Binding a HIT domain-containing protein with an antibody Fv

The site on this HIT domain-containing protein from Gammaproteobacteria mixes acidic side chains and polar loops with exposed aromatic and aliphatic groups. A binder has to cover the nonpolar patches while compensating nearby polar groups for the water they lose.

Target sequence: MTTFALDPKLEADTFTIAESECNLLLLMNDVRYPWCILVPKRANTQEIYQLPRAEQIQLLTESSLLAETLMDEFILDKMNIGALGNVVSQLHIHHVGRTTTDDAWPNPVWGHSAAKAYSVKQKTETTRQIAHPHLTELFNFR

Starting Fv: VH: QVQLVQSGAEVKKPGESVKVSCKASGYTYIRYVIHWVRQAPGQGLEWMGWINFFIDNTQYNEKFKGRVTITADKSTSTAYMELSSLRSEDTAVYYCARKPRIRDYWGQGTTVTVSS VL: DIQMTQSPSSLSASVGDRVTITCKASQNINKLLAWYQQKPGKAPKLLISSAFRSHSGVPSRFSGSGSGTDFTLTISSLQPEDFATYFCQQFFSKSRTFGQGTKVEIK

Computed backbone of the complex, before any changes:
């Protein structure tokens, strides 16, 4: 029986800010974007179709609620959502909040430029803003 | 509830500088961007630049060739636009604006008159 | 910089007319174009974003279309309160540019 463990590169590049029954919620350490990642807590999972149907539905439910919360709380112009697994094969779903003034606009953030790390204060303020009541119904925030 | 309140009208001479303020109120969010747009009498809109209050980055219209400086004071939620080496063609109404998804918010405008 | 050219510069129309205003970009900007309305003595007001998306509270008679370099704002049945100047703005690049404006006058 293989236990779930977060990929070392995901752990190094992010902060774990919350978890639900099914998923971890990570904040990407790049202050330029409100950028969250959902990671299903299931070992040996690389693709969405490998999840049980109920967990696929739950993932979409949590993804949709996360996206709506980010859009409203950060007054975003667009969400960019994707699972880019070429380097980190563990299933993880990016939710990148975009504005028309952000660094990469209008291009994808991947491959654009080096991340700018959060300060402690910026991380605390950003995490507090993400911890909206709609998300705290499903997620336990750290 | 959301308001952008700008400083009062200014009369300047060529070669001087002007610094216009834009105070934001009614906001609860930490991440926002203020744009500066000007409009000369009888003319169209001209984008001058923007500042992001959270990460302190800016973007400028290259046509001003470094004459514009946009800054922010996060403690007072106030943005500033400074235009230097003023010319008569800089006579305009200067607006600050914030553009959220639901509705844009604009300051009331600041008339800057540049005359000898 | 991406140049935005509006046509016509001005037009006169009667209440109830269908009015179209065009905006041409100097390069492909996909759908990353906004339309603004400005009444005399007032700050501009956003009508349409992303070429076609109307904002809340904008009357349904306003619609936008286009992609790439050619964009259109349509007022399906002109009303007296629509007498204003209309501007397009690209937000494809971080350096914004406006069109020169189209003044709509009531006959």
């Amino acid at each position: 029986m293989t236990t779930f463990a977060l990929d070392p590169k995901l752990e190094a590049d992010t902060f774990t800010i919350a978890e639900s029954e099914c998923n971890l919620l990570l904040l990407m350490n790049d202050v330029r974007y409100p950028w969250c990642i959902l990671v299903p807590k299931r070992a040996n999972t690389q693709e969405i179709y490998q999840l049980p149907r109920a967990e696929q539905i739950q993932l979409l439910t949590e993804s949709s609620l996360l996206a709506e919360t980010l859009m409203d709380e950060f007054i975003l112009d667009k969400m960019n959502i994707g699972a880019l697994g070429n380097v980190v094969s563990q299933l993880h779903i990016h939710h990148v909040g975009r504005t028309t003034t952000d660094d990469a606009w209008p291009n994808p953030v991947w491959g654009h430029s080096a991340a700018k790390a959060y300060s402690v204060k910026q991380k605390t303020e950003t995490t507090r803003q993400i911890a909206h009541p709609h998300l705290t119904e499903l997620f336990n925030f750290r | 509830q959301v308001q952008l309140v700008q400083s009062g009208a200014e009369v300047k001479k060529p070669g001087e500088s002007v610094k216009v303020s834009c105070k934001a109120s009614g906001y609860t969010y930490i991440r926002y961007v203020i744009h500066w747009v000007r409009q000369a009498p009888g003319q169209g809109l001209e984008w001058m630049g923007w500042i992001n209050f959270f990460i302190d980055n800016t973007q400028y219209n290259e046509k001003f060739k470094g004459r514009v400086t946009i800054t922010a004071d996060k403690s007072t939620s106030t943005a500033y636009m400074e235009l230097s080496s003023l010319r008569s063609e800089d006579t305009a109404v200067y607006y600050c604006a914030r553009k959220p998804r639901i509705r844009d918010y604009w300051g009331q405008g600041t008339t800057v008159t540049v005359s000898s | 910089d991406i140049q935005m050219t509006q046509s016509p510069s001005s037009l006169s129309a009667s209440v109830g007319d269908r009015v179209t205003i065009t905006c041409k970009a100097s390069q492909n900007i996909n759908k990353l174009l906004a339309w603004y309305q400005q009444k005399p003595g007032k700050a501009p007001k956003l009508l349409i974003s992303s070429a076609f998306r109307s904002h809340s509270g904008v009357p349904s008679r306003f619609s936008g279309s286009g992609s790439g370099t050619d964009f259109t704002l349509t007022i399906s049945s002109l009303q007296p309160e629509d007498f204003a100047t209309y501007f397009c703005q690209q937000f494809f690049s971080k350096s914004r540019t406006f069109g020169q404006g189209t003044k709509v006058e009531i006959k």

Structures and effects on binding all come from computational prediction, and none is measured. H: and L: mark the binder's heavy and light chains, and unprefixed residues belong to the target. Numbering is sequential along each chain rather than by an antibody scheme. The parent sequence is the best design at the time of each trial.

1. H:Y29G/H:V33N/L:K94P is predicted to be highly unfavorable for binding. In the parent sequence, H:Tyr29 rests on Glu73 and Ile75, H:Val33 touches Thr101, and L:Lys94 hydrogen-bonds to the Asp103 backbone. The edits remove a ring, make a nonpolar contact polar and take away a donor. The variant has no reliable placement on the target, and the damage cannot be assigned to one edit.

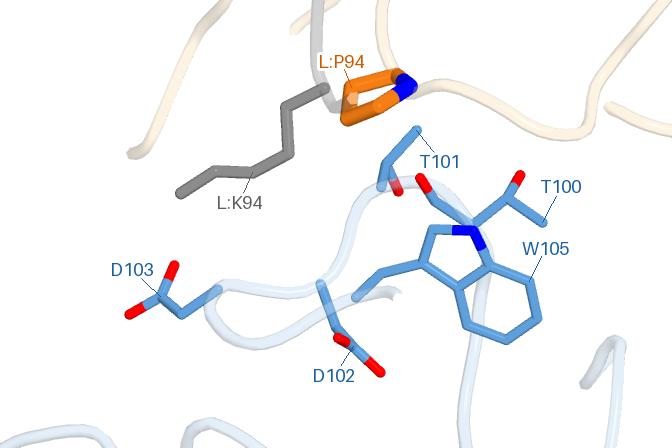
L:K94P beside Thr100 to Asp103 and Trp105, with the old side chain gray, the new one orange and target residues blue. The close-ups each come from a single predicted structure, whose polar contacts are dashed; some don't hold up in repeat predictions, and the text doesn't count them.

2. With H:I55L, binding is expected to increase relative to the parent sequence. H:Ile55 touches Val31 and Arg32, whereas leucine keeps only Val31. Elsewhere, H:Lys99 gains a salt bridge to Asp77 and H:Asn57 loses its hydrogen bond to Asp103. Moving the side-chain branch may let the interface settle differently, though the local contacts do not explain the gain. The edit is carried forward.

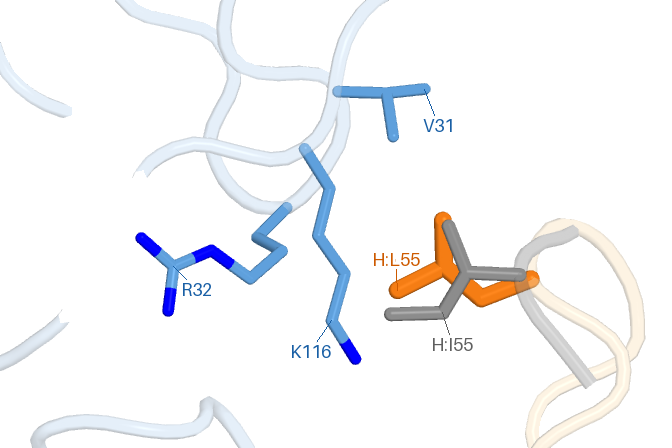
H:I55L near Val31, Arg32 and Lys116.

3. For H:T58I/H:K99L, the predicted consequence is a large loss of binding. H:58 has no steady target contact with either side chain, but H:Leu99 gives up the Asp77 salt bridge and only grazes Asp72. The binder shifts, losing the H:Ile30 contact with Gln129 and the hydrogen bonds from H:Arg31 to Tyr118 and from the L:Phe91 backbone to Trp105. The missing positive charge is the likelier cause, although neither edit is tested alone.

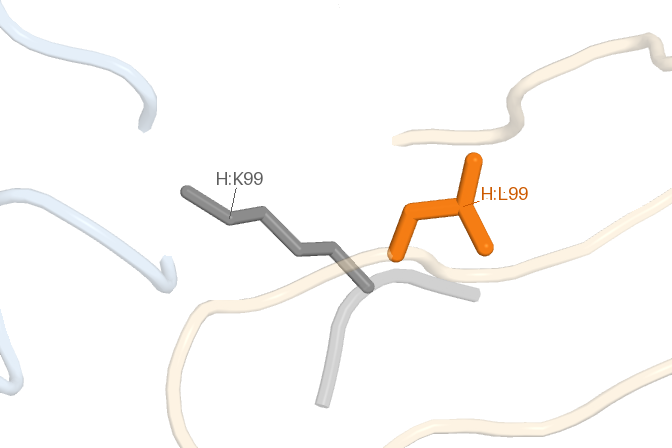
H:K99L, with the old binder laid onto the new pose and no target residue close enough to draw.

4. There is reason to expect that H:I30L/H:R101I makes binding neither stronger nor weaker. H:Leu30 keeps isoleucine's contacts with Glu125 and Gln129. H:Arg101 gives up its Asp72 salt bridge and Ile75 contact, while the new isoleucine lies against Asp77 and Thr100 and hydrogen-bonds to Asp77 through its backbone. These contacts may offset the lost ion pair. The parent sequence stays.

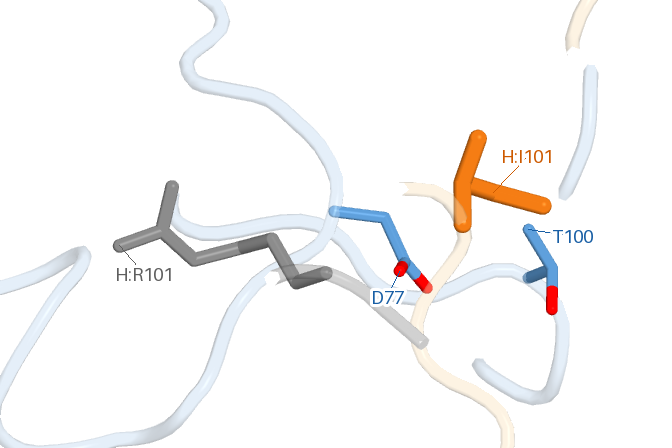
H:R101I near Asp77 and Thr100, with the old binder laid onto the new pose.

5. H:F54T/H:L55K/H:R101I is strongly unfavorable for predicted binding, and no dependable pose emerges. In the parent sequence, H:Phe54 and H:Leu55 cover Val31, with the ring also reaching Gln122. Since H:R101I is tolerated in trial 4, suspicion falls on replacing this nonpolar pair with a small polar residue and a charged one.

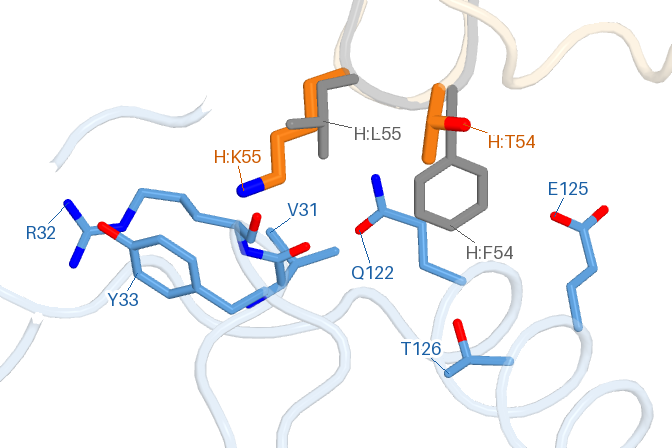
H:F54T/H:L55K near Val31, Arg32, Tyr33 and Gln122, with the variant laid onto the earlier pose.

6. Once H:N57K is introduced, binding is expected to decrease. Asparagine only brushes Asp103, whereas lysine forms a salt bridge with it. However, L:Lys94 shifts its packing from Asp103 to Thr101, and L:Phe91 stops packing against Trp105. The new lysine may compete with the light chain for Asp103, at a cost greater than the ion pair repays.

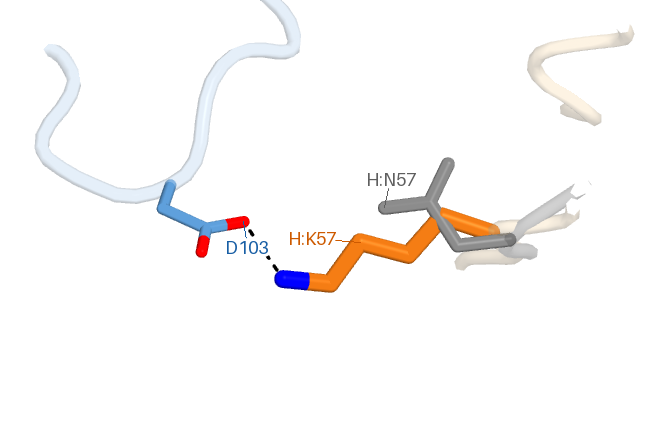
H:N57K beside Asp103.

7. H:P100N/L:F91Y brings a predicted gain in binding. H:Pro100 has no steady contact in this parent sequence, and asparagine only skims Ile75. L:Tyr91 keeps phenylalanine's packing on Thr100 and Trp105 and its backbone hydrogen bond to Trp105. Freeing the heavy-chain loop from proline or adding a hydroxyl could help, but the contacts do not say which. Both edits are carried forward.

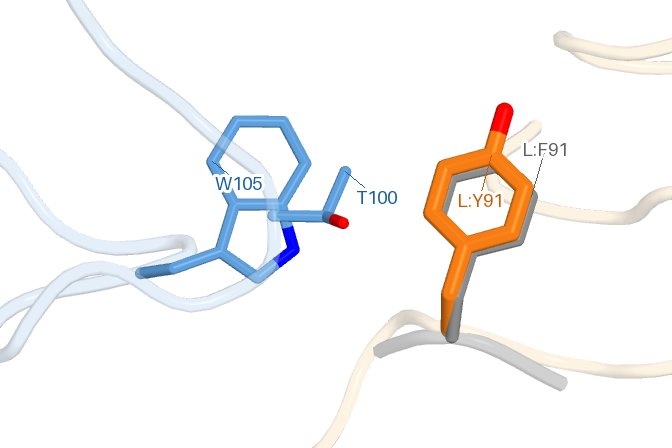
L:F91Y beside Thr100 and Trp105.

8. L:L32Q can be expected to make binding weaker. Leucine lies against Trp105, and glutamine keeps that contact while adding a hydrogen bond. An amide is costly to strip of water, so the indole is probably better served by a nonpolar neighbor here. The parent sequence keeps leucine.

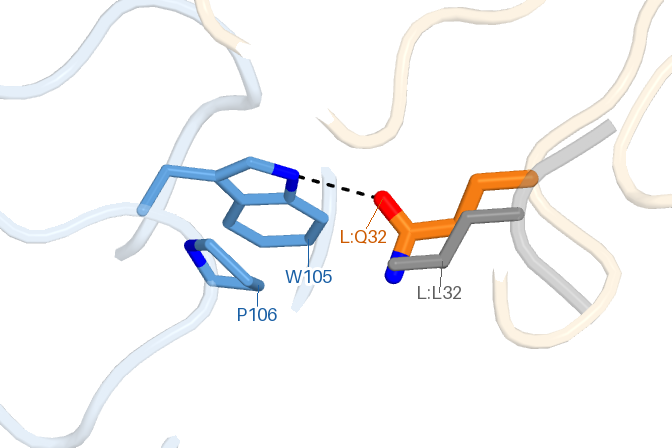
L:L32Q near Trp105 and Pro106.

9. L:Y91L/L:R96F is predicted to be neutral for binding. L:Leu91 keeps the backbone bond to Trp105 but loses the ring's packing. L:Phe96 replaces arginine's hydrogen bonding to the Thr100 side chain and backbone with nonpolar contact across Thr100 and Thr101. L:Lys94 gains a bond to the Asp102 backbone, while H:Arg31 lets go of Val31 and Pro34. The exchanges appear to balance, and neither edit is kept.

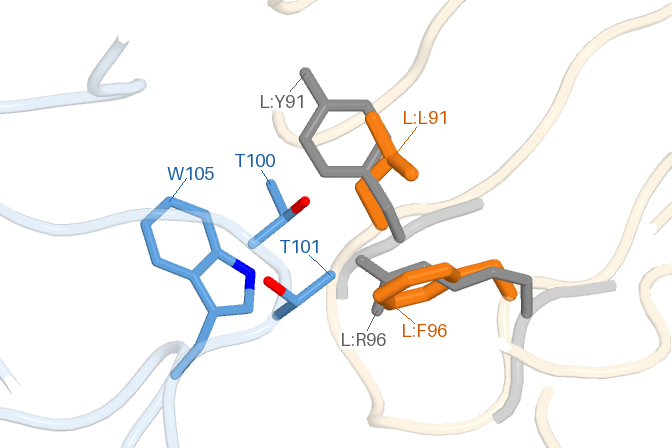
L:Y91L/L:R96F near Thr100, Thr101 and Trp105.

10. With H:Y29F, expected binding falls below that of the parent sequence. Tyrosine lies on Glu73 and Ile75, whereas phenylalanine moves onto Phe74. Nearby, H:Ile30 loses Gln129, and H:Arg31 loses Pro34 and its bond to Tyr118. New hydrogen bonds from H:Asn57 to Asp103 and from H:Arg101 to the Leu76 backbone do not appear to compensate. The hydroxyl may help position this loop.

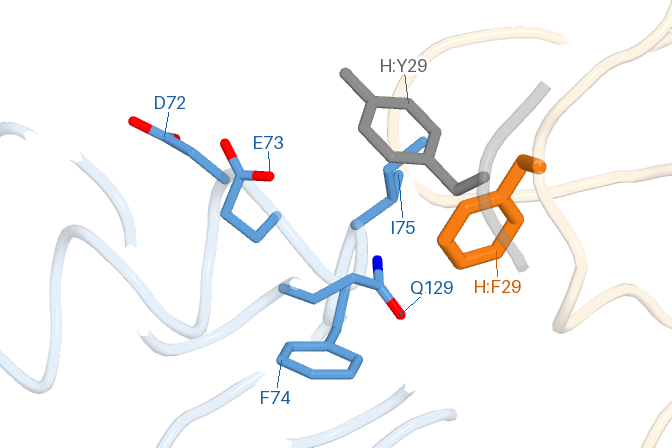
H:Y29F near Asp72 to Ile75 and Gln129.

11. The computed consequence of H:I30L/H:N57E/L:K94R is a gain in binding. L:Lys94 touches Asp103 and bonds to its backbone. Arginine instead lies along Thr101 to Asp103, hydrogen-bonds to the Thr101 and Asp102 backbones, and forms a salt bridge with Asp103. The other edits look less helpful: H:Leu30 has no steady hold on Glu125 or Gln129, and H:Glu57 puts a like charge near Asp103. Arginine is the plausible driver, though not isolated here. All three edits are carried forward.

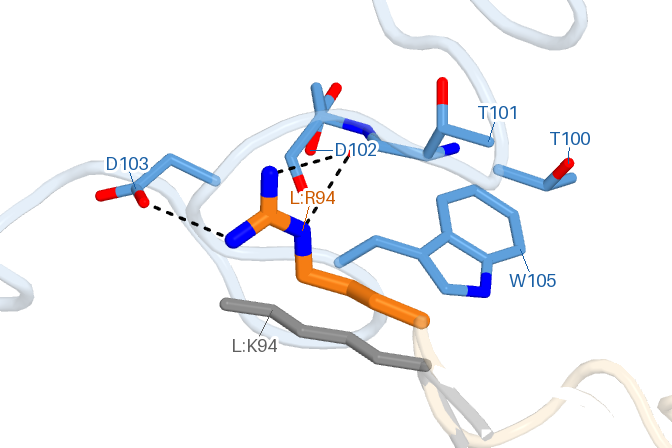
L:K94R beside Thr100 to Asp103 and Trp105.

12. There is reason to expect that L:F92L leaves binding about level. Both side chains rest on Pro106, which suggests that this contact needs nonpolar surface more than an aromatic ring. Elsewhere, H:Asn100 gains contact with Ile75 as H:Tyr29 loses Glu73 and Ile75. The parent sequence keeps phenylalanine.

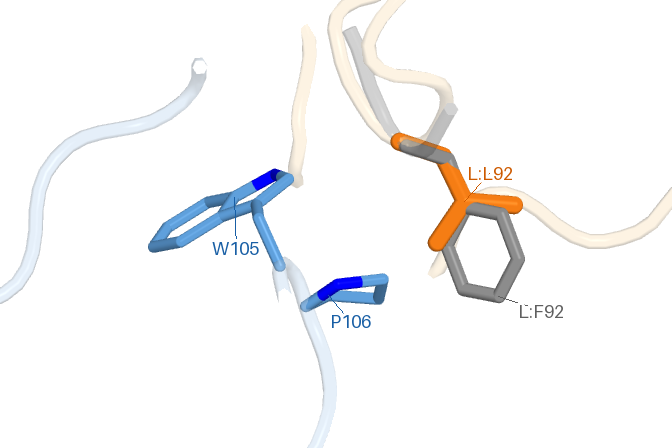
L:F92L near Trp105 and Pro106.

13. L:R94K is unfavorable for modelled binding. Lysine still forms the Asp103 salt bridge and touches Thr101, but it bonds to the Asp103 backbone in place of those of Thr101 and Asp102. H:Glu57 gains a salt bridge to Lys116 without rescuing the variant. This reversal isolates the value of L:Arg94, whose broad guanidinium group seems to engage the loop in a way that charge alone cannot.

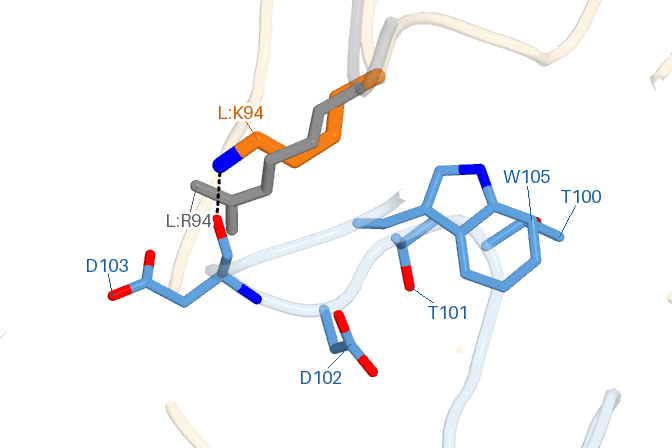
L:R94K beside Thr100 to Asp103 and Trp105.

14. When H:Y29F is made in the current parent sequence, binding is again expected to decrease. Here tyrosine touches Glu73, Phe74 and Ile75 and hydrogen-bonds to the Phe74 backbone. Phenylalanine keeps the Phe74 and Ile75 packing but loses Glu73 and the bond. The hydroxyl thus appears useful in both backgrounds, although its contacts vary.

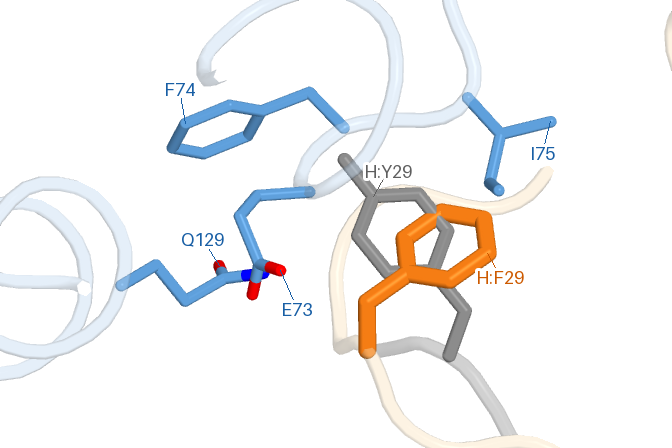
H:Y29F near Glu73, Phe74, Ile75 and Gln129.

15. H:R31F/H:H35N/H:L55V carries a large predicted loss of binding. H:Phe31 preserves arginine's packing on Pro34 and Phe74 but cannot reproduce its hydrogen bonds to Thr126 and the Val31 backbone. H:Asn35 loses histidine's faint contact with Thr101. H:Val55 stays on Val31 and adds a backbone bond to Lys116, while L:Tyr91 stops packing on Trp105. Losing the arginine is the most plausible cause, but the edits are not separated.

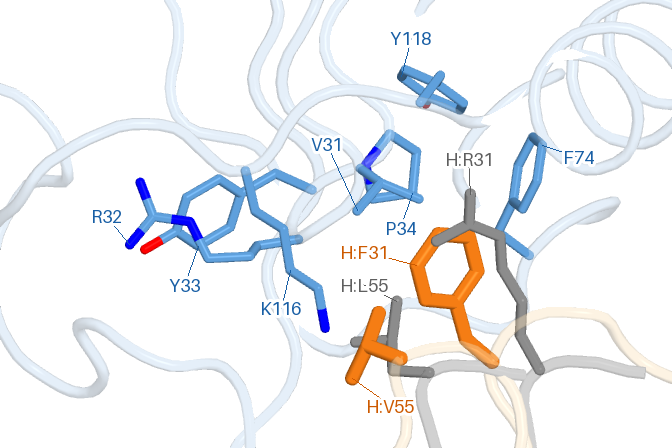
H:R31F/H:L55V near Val31 to Pro34, Phe74, Lys116 and Tyr118.

16. H:Y29F/H:F54I can be expected to make binding much weaker. H:Phe29 has no steady contact where tyrosine spans Glu73 to Ile75. H:Ile54 keeps Val31 and gains a backbone bond to Lys116, but lacks phenylalanine's reach to Gln122. L:Tyr91 also loses its hold on Trp105. The drop is larger than for H:Y29F alone, suggesting that the H:54 ring matters, at least in this combination.

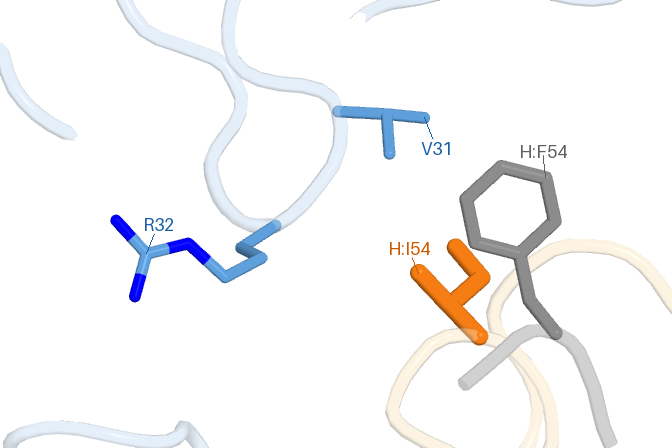
H:F54I near Val31 and Arg32, with the old binder laid onto the new pose.

17. H:Y32L is predicted to be favorable for binding. Neither side chain makes steady contact with the target, and H:Tyr29 loses Glu73 while H:Arg31 loses its bond to Thr126. The contacts do not explain the gain, which may arise from packing within the binder's own loop. The edit is carried forward.

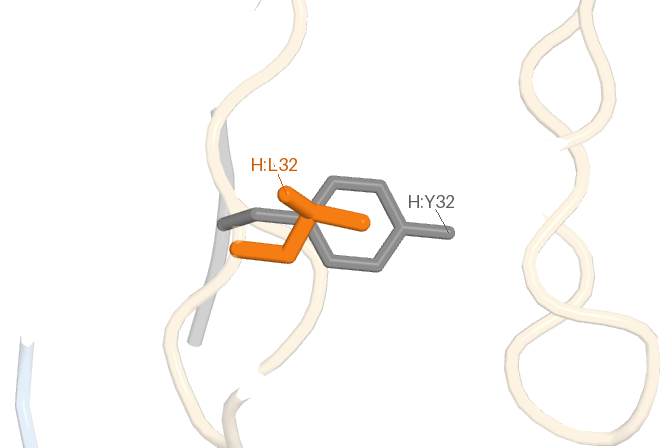
H:Y32L, with no target residue close enough to draw.

The best design is the variant from trial 17, which carries H:I30L/H:Y32L/H:I55L/H:N57E/H:P100N/L:F91Y/L:K94R. Its interface is modelled with confidence, and its predicted binding is far better than that of the starting Fv.

Final Fv: VH: QVQLVQSGAEVKKPGESVKVSCKASGYTYLRLVIHWVRQAPGQGLEWMGWINFFLDETQYNEKFKGRVTITADKSTSTAYMELSSLRSEDTAVYYCARKNRIRDYWGQGTTVTVSS VL: DIQMTQSPSSLSASVGDRVTITCKASQNINKLLAWYQQKPGKAPKLLISSAFRSHSGVPSRFSGSGSGTDFTLTISSLQPEDFATYFCQQYFSRSRTFGQGTKVEIK

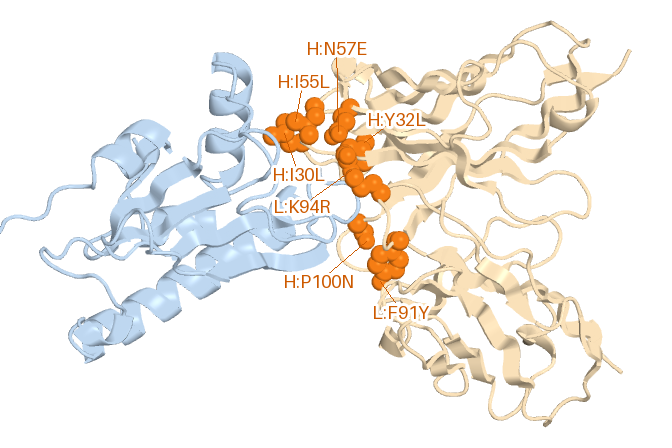
The whole final complex, with the target pale blue, the binder pale orange and side chains that differ from the start as orange spheres.

On the loop from Thr100 to Pro106, the predictions favor hydrogen-bond donors for the polar stretch and nonpolar cover for the rings. Arginine at L:94 reaches both the backbone and Asp103, and outperforms lysine. L:Arg96 and L:Tyr91 hold Thr100, although a nonpolar pair is tolerated there, and H:Trp50 covers Thr101. Trp105 is met by L:Tyr91 and prefers leucine to glutamine at L:32, while Pro106 accepts phenylalanine or leucine at L:92.

Across the rest of the site, the predictions favor tyrosine at H:29 beside Ile75 and leucine at H:55 on Val31. With less certainty, because their replacements come with other edits, they favor phenylalanine at H:54, lysine at H:99 opposite Asp77, and arginine at H:31, which packs on Pro34 and Phe74 while bonding to Tyr118 and the Val31 backbone. The H:Arg101 salt bridge to Asp72 appears more replaceable. Leucine is preferred to tyrosine at H:32 despite making no steady contact.

The predictions argue against removing the H:29 hydroxyl, making the cover over Val31 polar, or placing lysine at H:57. An added salt bridge or hydrogen bond is not enough reason to keep an edit on this target, since both appear in variants predicted to bind more weakly.